An arginine stood at the rim of the binding site on the target, a carrier domain-containing protein from Pseudomonadota. Beside it lay a patch of valine, isoleucine and leucine side chains bordered by acidic residues. Every structure and binding effect described here came from computation, and none was measured.

Target sequence: MSMTTEQISQDLMTFLREEFPGQGNELTEEMNLLDDWFLDSLSIVDVVMFLESHFDIAVDRKDITGDNFHSVVALTRYVEQQING

Starting design, a 74-residue minibinder: MEMTEREKKLFMANILYELSRDYYSAPTKEGRKEKLEKILEELKEMKEEYPEDMKEIFDEMIEKVKERLEELEQ

In silico complex, binder last:
């Protein structure tokens, strides 16, 4: 239980802003990454790999869903569950 | 029965992630390019095995991978 929700969220925000600099400046925690933001299928894979490497978790393929991936808020909740599980 | 844009995006992400799982790449520009090139080759092979009405989704994935490769070249 070493990482807080805020730390997880901030790390995700930093990653997304750095990987997508043209559009990352407009990113908010609530913004829909799948419908309104610019994440495409390949960018979602980048996010999965970041989650696994940075937070040292294993992302099950069945967890790559809209409920888990639609926003930084959702991703933060997913990561917290996997770490604290 | 028709996939929404969100459902299609997630379907493609699942395929792309599955293809990338078996390949370790260094967290470098060169490692990422090599991985994308392998994924591109596999997508082309998979496309030939899928029904005609599914080939368009593979063409979209192929285009995304090509775009990413082009971005990395810059």
């Amino acid at each position: 239980m070493s990482m807080t929700t805020e730390q997880i969220s901030q790390d995700l925000m930093t990653f997304l802003r750095e990987e997508f600099p043209g559009q990352g400046n407009e990113l908010t925690e609530e913004m829909n990454l799948l419908d309104d933001w610019f994440l495409d299928s390949l960018s979602i894979v980048d996010v999965v790999m970041f989650l696994e490497s940075h937070f040292d978790i294993a992302v099950d393929r069945k967890d790559i869903t809209g409920d888990n991936f639609h926003s930084v808020v959702a991703l933060t909740r997913y990561v917290e569950q996997q770490i604290n599980g | 029965m028709e996939m929404t844009e969100r459902e299609k995006k997630l379907f493609m992400a699942n395929i792309l992630y599955e293809l990338s799982r078996d390949y370790y790449s260094a967290p470098t520009k060169e490692g990422r390019k090599e991985k994308l090139e392998k994924i591109l080759e596999e997508l082309k092979e998979m496309k030939e095995e899928y029904p005609e009405d599914m080939k368009e989704i593979f063409d979209e994935m192929i285009e995304k991978v090509k775009e990413r490769l082009e971005e990395l070249e810059q």

The binder laid its first helix across the patch, meeting that arginine, Arg61, with its own Asn14 and Glu18. Its third helix reached target Asp40, Leu42 and Asp46.

Round 1 mutated binder Leu10 to Tyr and Arg68 to Tyr. Leu10, in the first helix, had rested against target Leu34, Ile64 and Thr65, while Arg68, in the third, had touched Leu42 and formed a salt bridge with Asp46. The variant ranked far lower than the start and was dropped. It could not be placed reliably on the target, so no new contacts could be read. Crowding at position 10 and loss of the charge pair were both possible causes.

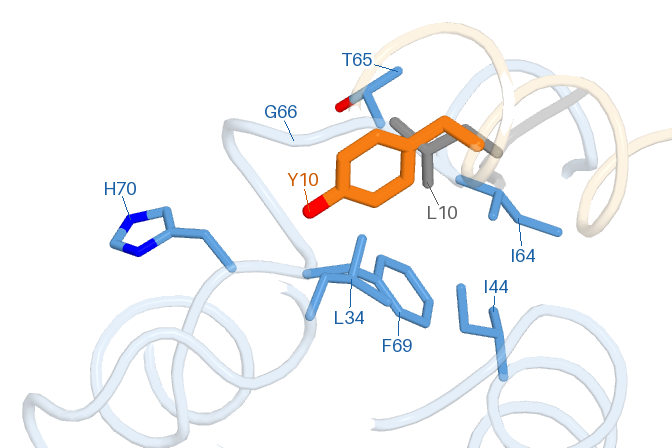
Leu10 to Tyr near target Leu34, Ile64 and Thr65, with the old side chain gray, the new one orange and target residues blue. Only one of the repeated predictions is pictured each time, with dashes for its possible hydrogen bonds; the text follows the consensus of the predictions, so the two can differ.

Round 2 changed Met12 to Gln and Tyr17 to Phe in the first helix. Met12 had touched target Ser41. Tyr17 had lain against target Val45, Val48, Glu52 and Ile64, hydrogen bonding to Glu52 and the Val59 backbone. Predicted binding improved, and both mutations were kept. Gln12 still met Ser41, while Phe17 gave up the hydrogen bonds, retained the packing and also reached Arg61. A plain ring may have suited this largely nonpolar patch, or an amide the serine.

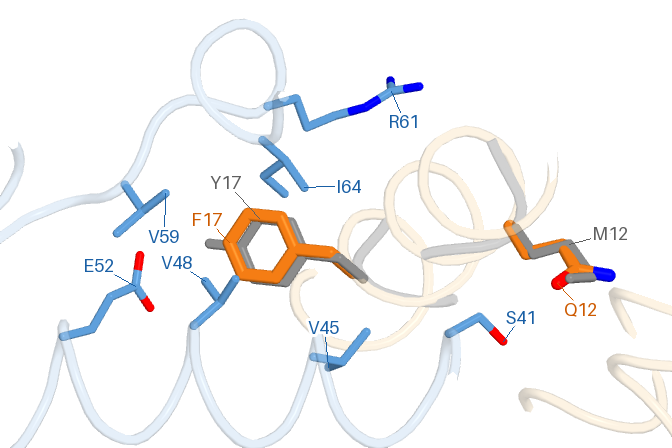
Tyr17 to Phe and Met12 to Gln, with target Ser41, Val45, Val48, Glu52 and Ile64.

Round 3 paired Glu18 to Gln with Arg68 to Tyr. The old binder residues had formed salt bridges with target Arg61 and Asp46, respectively. Predicted affinity decreased sharply, and neither mutation was retained. Gln18 still hydrogen bonded to Arg61, but Tyr68 found no lasting partner, and binder Lys64 shifted from target Asp40 to Leu42. Removing complementary charges probably did the damage, though the share of each was unknown.

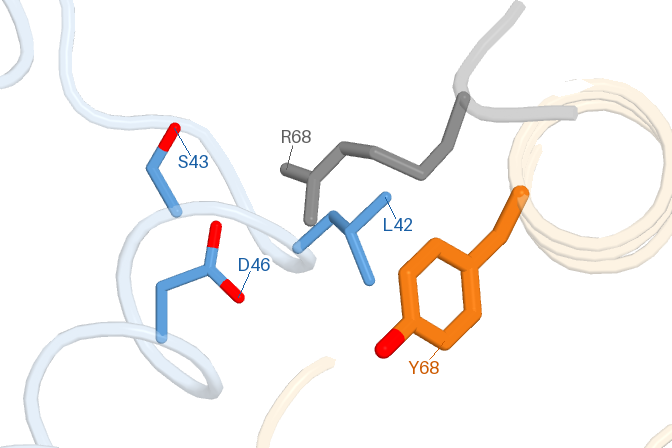
Arg68 to Tyr, beside target Leu42, Ser43 and Asp46.

In round 4, the mutations were Phe17 to Leu and Met61 to Phe. Binder Phe17 had spanned the nonpolar patch, whereas Met61, in the third helix, had made no consistent contact. The result was far inferior by the score and was set aside. Leu17 reached only target Val45 and Val48, and Phe61 merely grazed Ser41 and Leu42. The smaller leucine likely covered too little of the patch, although the added bulk at binder position 61 could also have mattered.

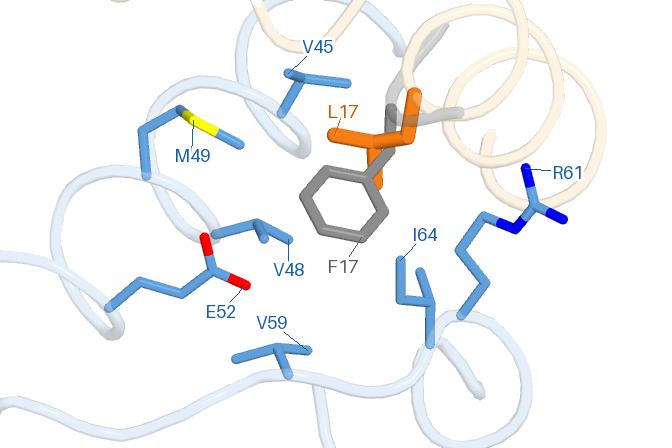
Phe17 to Leu, among target Val45, Val48, Glu52, Arg61 and Ile64.

Round 5 made a single mutation, Gln12 to Phe, where the glutamine had leaned on target Ser41. This was expected to hurt binding greatly, so Gln12 stayed. The ring hardly met Ser41. Despite new hydrogen bonds elsewhere, binder Asn14 lost its bond to target Arg61, and binder Lys64 left Asp40. A bulky aromatic group seemed to fit poorly opposite the small polar serine.

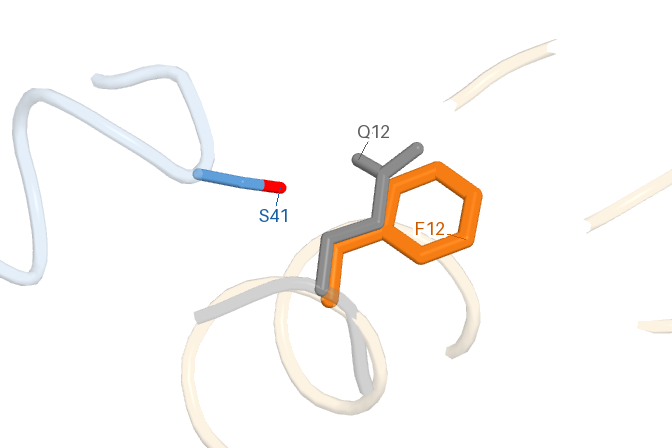
Gln12 to Phe, opposite target Ser41.

Round 6 took Arg6 to Lys and Leu16 to Lys, both in the first helix. Arg6 had touched target Leu34 and paired with Asp35, and Leu16 had sat against Ser41 and Leu42. The variant ranked far below the best design so far and was discarded. No dependable bound arrangement emerged. Placing a charge against the nonpolar Leu42 was a plausible cost, but there were no contacts to confirm it.

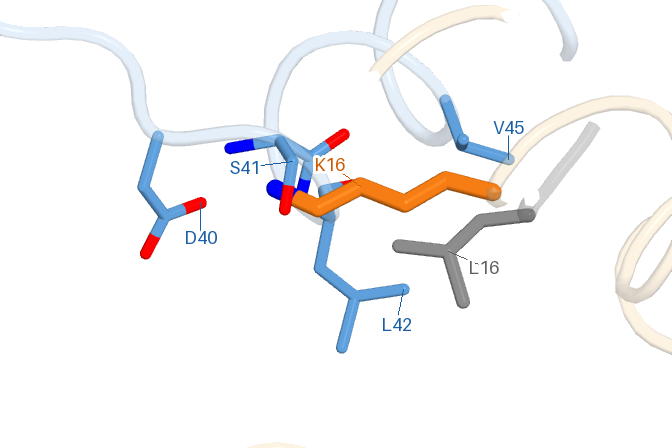
Leu16 to Lys, overlaid on the earlier design's pose, with target Asp40, Ser41, Leu42 and Val45.

Round 7 mutated Lys64 to Leu in the binder's third helix. The lysine had lain against target Asp40 and formed a salt bridge with it. Predicted affinity increased, making this the best design so far. Leu64 touched both Asp40 and Leu42, and binder Gln12 gained a hydrogen bond to target Ser41. Covering Leu42 with a nonpolar side chain was apparently worth more than this particular charge pair.

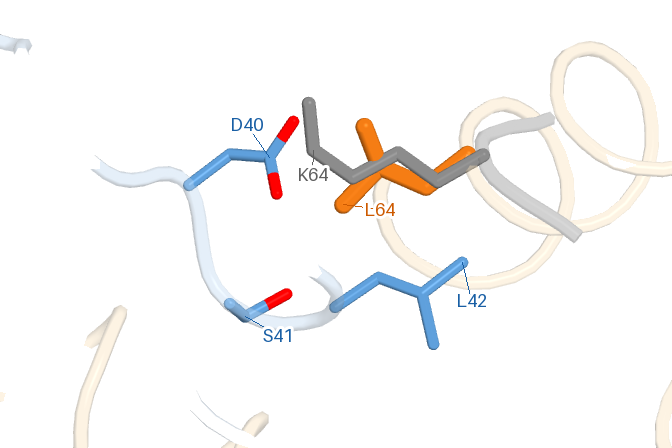
Lys64 to Leu, with target Asp40, Ser41 and Leu42.

Round 8 combined Gln12 to Asn with Tyr24 to Ile. Gln12 had hydrogen bonded to target Ser41, while Tyr24, late in the first helix, had no regular partner. Predicted binding was reduced, and both mutations were dropped. Asn12 only brushed Ser41, Ile24 made no lasting contact, and binder Leu64 lost target Leu42. The shorter amide probably lacked the reach of glutamine, though it was not tested alone.

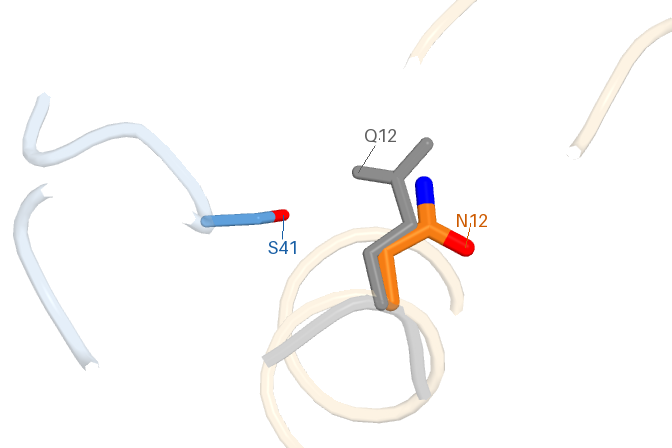
Gln12 to Asn, next to target Ser41.

Round 9 introduced Ala13 to Thr and Phe17 to Tyr. In the first helix, Ala13 had nestled against target Ser41 and Ile44, and Phe17 against Val45, Val48, Glu52 and Ile64. The pair ranked lower and was not kept. Thr13 hydrogen bonded to the Ser41 backbone and Tyr17 to Glu52, while binder Asn14 lost a bond to target Arg61. The new bonds may not have repaid the cost of stripping water from the hydroxyls, a reading consistent with round 2.

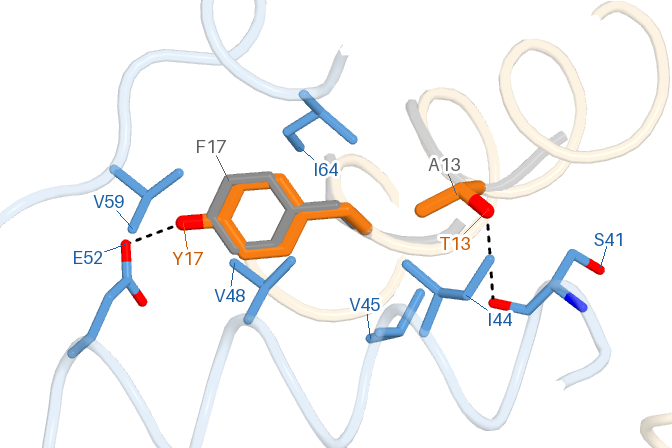
Phe17 to Tyr and Ala13 to Thr, with target Ser41, Ile44, Val45, Val48 and Glu52.

Round 10 changed Met1 to Leu and Leu10 to Ile. Met1, in the binder's opening loop, had not engaged the target, whereas Leu10 had touched target Leu34, Ile64 and Thr65. Predicted binding was essentially unchanged, so the round 7 design stood. Leu1 remained unengaged, Ile10 met Thr65 and Gly66, and binder Asn14 gained a hydrogen bond to the target's Ile64 backbone. The gains and losses appeared to cancel.

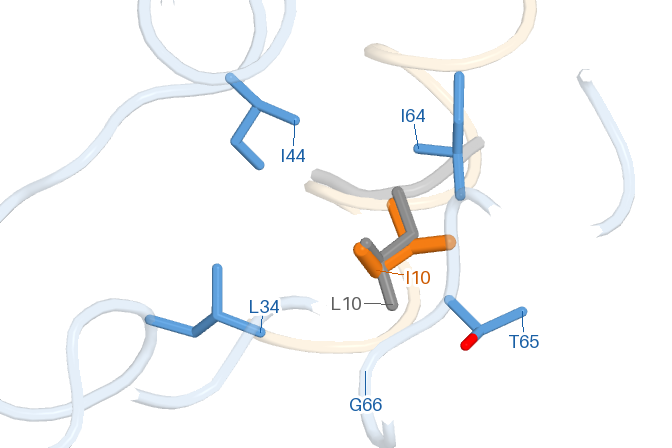
Leu10 to Ile, near target Leu34, Ile64, Thr65 and Gly66.

Round 11 tested Arg6 to Asn with Val65 to Phe. Arg6 had contacted target Leu34 and Asp35, and Val65, in the third helix, had skimmed Leu42. Predicted affinity decreased steeply, and the variant was dropped. Asn6 kept Leu34 and replaced the Asp35 salt bridge with a hydrogen bond. Phe65 settled against Leu42, but binder Leu64 lost target Asp40. The larger ring may have displaced its neighbor, an effect that could not be separated from the change at position 6.

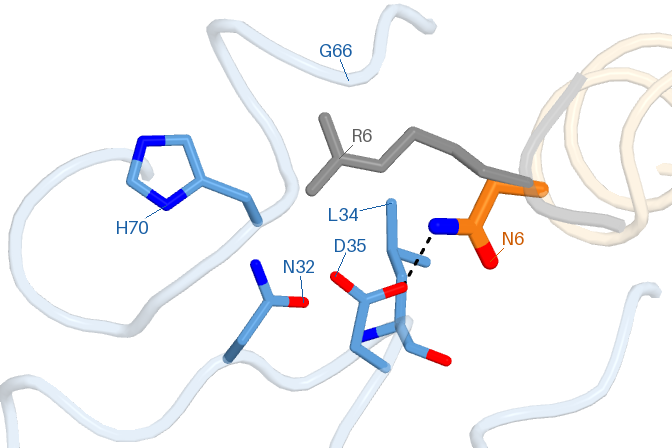
Arg6 to Asn, with target Asn32, Leu34 and Asp35.

Round 12 brought together Leu10 to Ile and Asn14 to Gln. Leu10 had sat on target Leu34, Ile64 and Thr65, and Asn14 had hydrogen bonded to the side chain and backbone of Arg61. This design was superior by the score, and both mutations were carried forward. Ile10 touched Ile64, Thr65 and Gly66. Gln14 lay against Arg61 and Ile64 and bonded to the Ile64 backbone, although binder Glu18 lost its salt bridge. Since Ile10 had made little difference in round 10, the longer glutamine probably helped, alone or together with it.

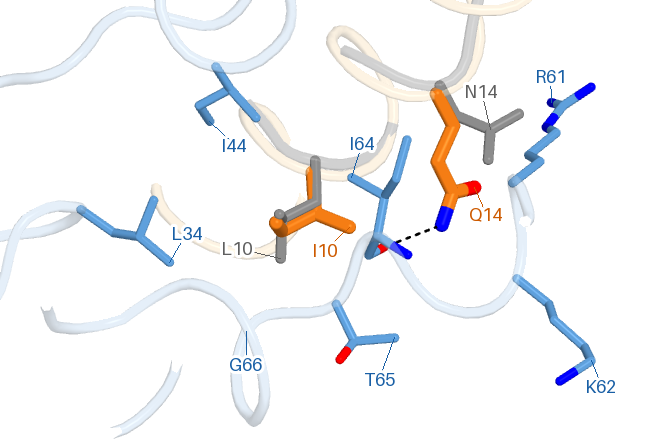
Leu10 to Ile and Asn14 to Gln, with target Arg61, Ile64, Thr65 and Gly66.

Round 13 mutated Lys8 to Ile, at a first-helix position with no persistent target contact. The variant ranked about level with the best design so far, and Lys8 was retained. The isoleucine did not engage the target either, which likely explained why losing the charge mattered so little.

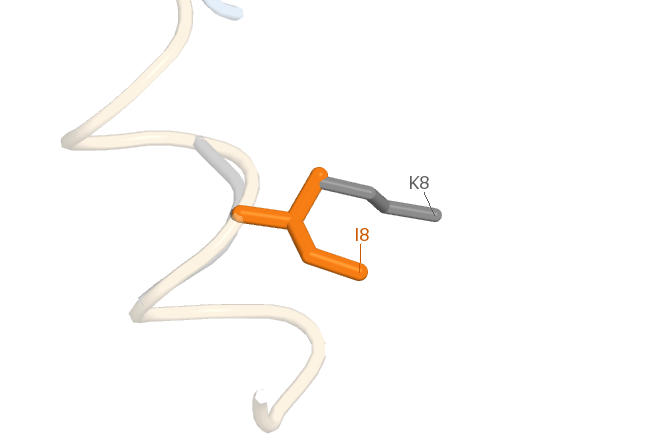
Lys8 to Ile, with no target residue near enough to draw.

Round 14 changed Lys9 to Tyr, Leu16 to Ile and Leu64 to Glu. Lys9, in the first helix, had hydrogen bonded to the backbone of target loop residues Leu34 and Leu39. Leu16 had touched target Ser41 and Leu42, and Leu64 had touched Asp40. Predicted binding was greatly reduced, and none was kept. Tyr9 lost the backbone bonds and made only glancing contacts, while Ile16 shifted to Leu42 and Val45. Glu64 bonded to Ser41 but put a negative charge beside Asp40. Both that repulsion and the lost hold on the loop could have contributed.

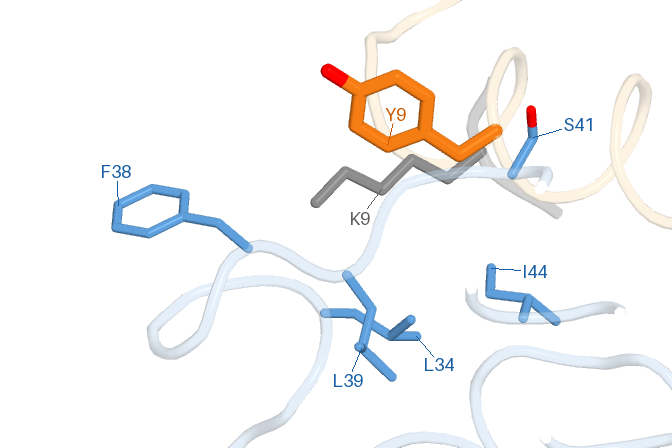
Lys9 to Tyr, among target Leu34, Leu39, Ser41 and Ile44.

Round 15 combined Arg6 to Ala, Ser20 to Thr and Lys35 to Ala. Arg6 had touched target Leu34 and paired with Asp35. Ser20, in the first helix, had grazed target Val45 and Met49, and Lys35, in the second, had grazed Met49. The set was expected to help and was adopted. Ala6 kept Leu34, Thr20 lightly met Leu42 and Val45, and Ala35 had no stable contact. Elsewhere, binder Phe17 reached target Met49, binder Tyr24 met Val45, and Glu18 regained its salt bridge with Arg61. The helix may have seated better, but no single mutation could be credited.

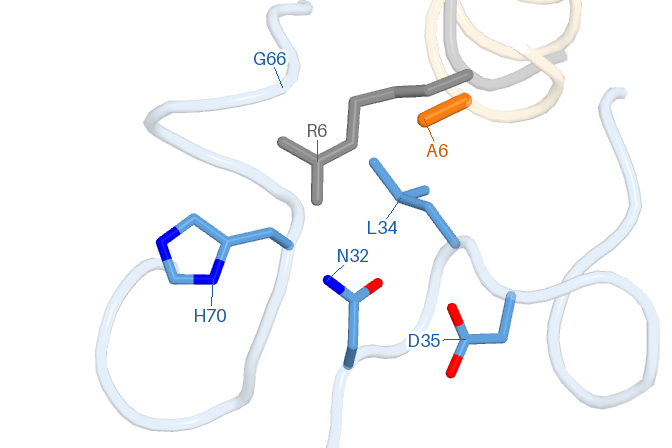
Arg6 to Ala, beside target Asn32, Leu34 and Asp35.

Round 16 took Ala13 to Ser, Glu18 to Arg and Arg68 to Lys. Ala13 had touched target Ile44, while Glu18 and Arg68 had paired with Arg61 and Asp46. The variant ranked lower and was not adopted. Ser13 touched Ser41 and Ile44, Arg18 put a positive charge near Arg61, and Lys68 kept only Leu42. Binder Tyr24 also lost packing and a backbone bond at target Asp46. Repulsion and a weaker hold on Asp46 were the likely costs.

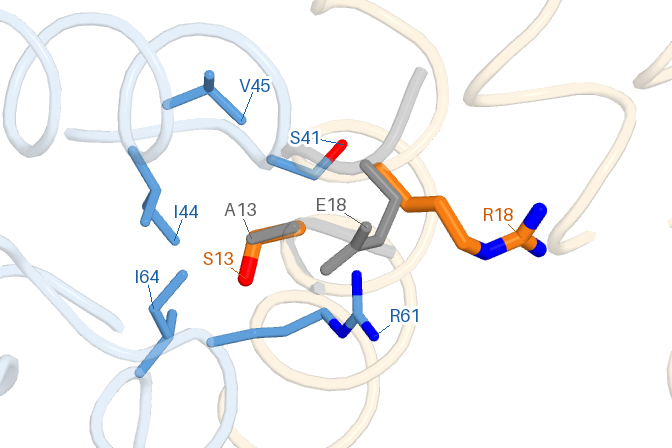
Ala13 to Ser and Glu18 to Arg, with target Ser41, Ile44 and Arg61.

The best design overall came from round 15. It ranked far higher than the start and had a confidently predicted interface. It carried Arg6 to Ala, Leu10 to Ile, Met12 to Gln, Asn14 to Gln, Tyr17 to Phe, Ser20 to Thr, Lys35 to Ala and Lys64 to Leu.

Final sequence: MEMTEAEKKIFQAQILFELTRDYYSAPTKEGRKEALEKILEELKEMKEEYPEDMKEIFDEMIELVKERLEELEQ

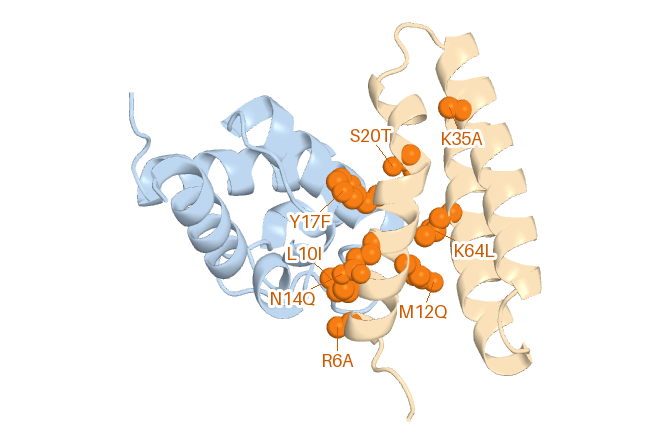
The whole final complex, with the target pale blue, the binder pale orange and side chains that differ from the start as orange spheres.

The predictions favored a binder with a nonpolar center: Phe17 over target Val45, Val48, Met49 and Ile64, a small Ala13 against Ile44, an aliphatic residue at position 10 near Thr65, and leucines at 16 and 64 around Leu42. Around it they favored polar side chains with enough reach, namely Lys9 for the target's loop backbone, Gln12 for Ser41 and Gln14 for the Ile64 backbone. Binder Glu18 and Arg68 complemented target Arg61 and Asp46, with Tyr24 also bonding to Asp46, whereas the salt bridges to Asp35 and Asp40 were dispensable. The clearest thing to avoid was phenylalanine at binder position 12. On evidence from combined mutations, the predictions also disfavored tyrosine at 9, 10 or 68, hydroxyls at 13 or 17, a smaller residue at 17, lysine at 16, phenylalanine at 61 or 65, and like charges facing target Asp40 or Arg61.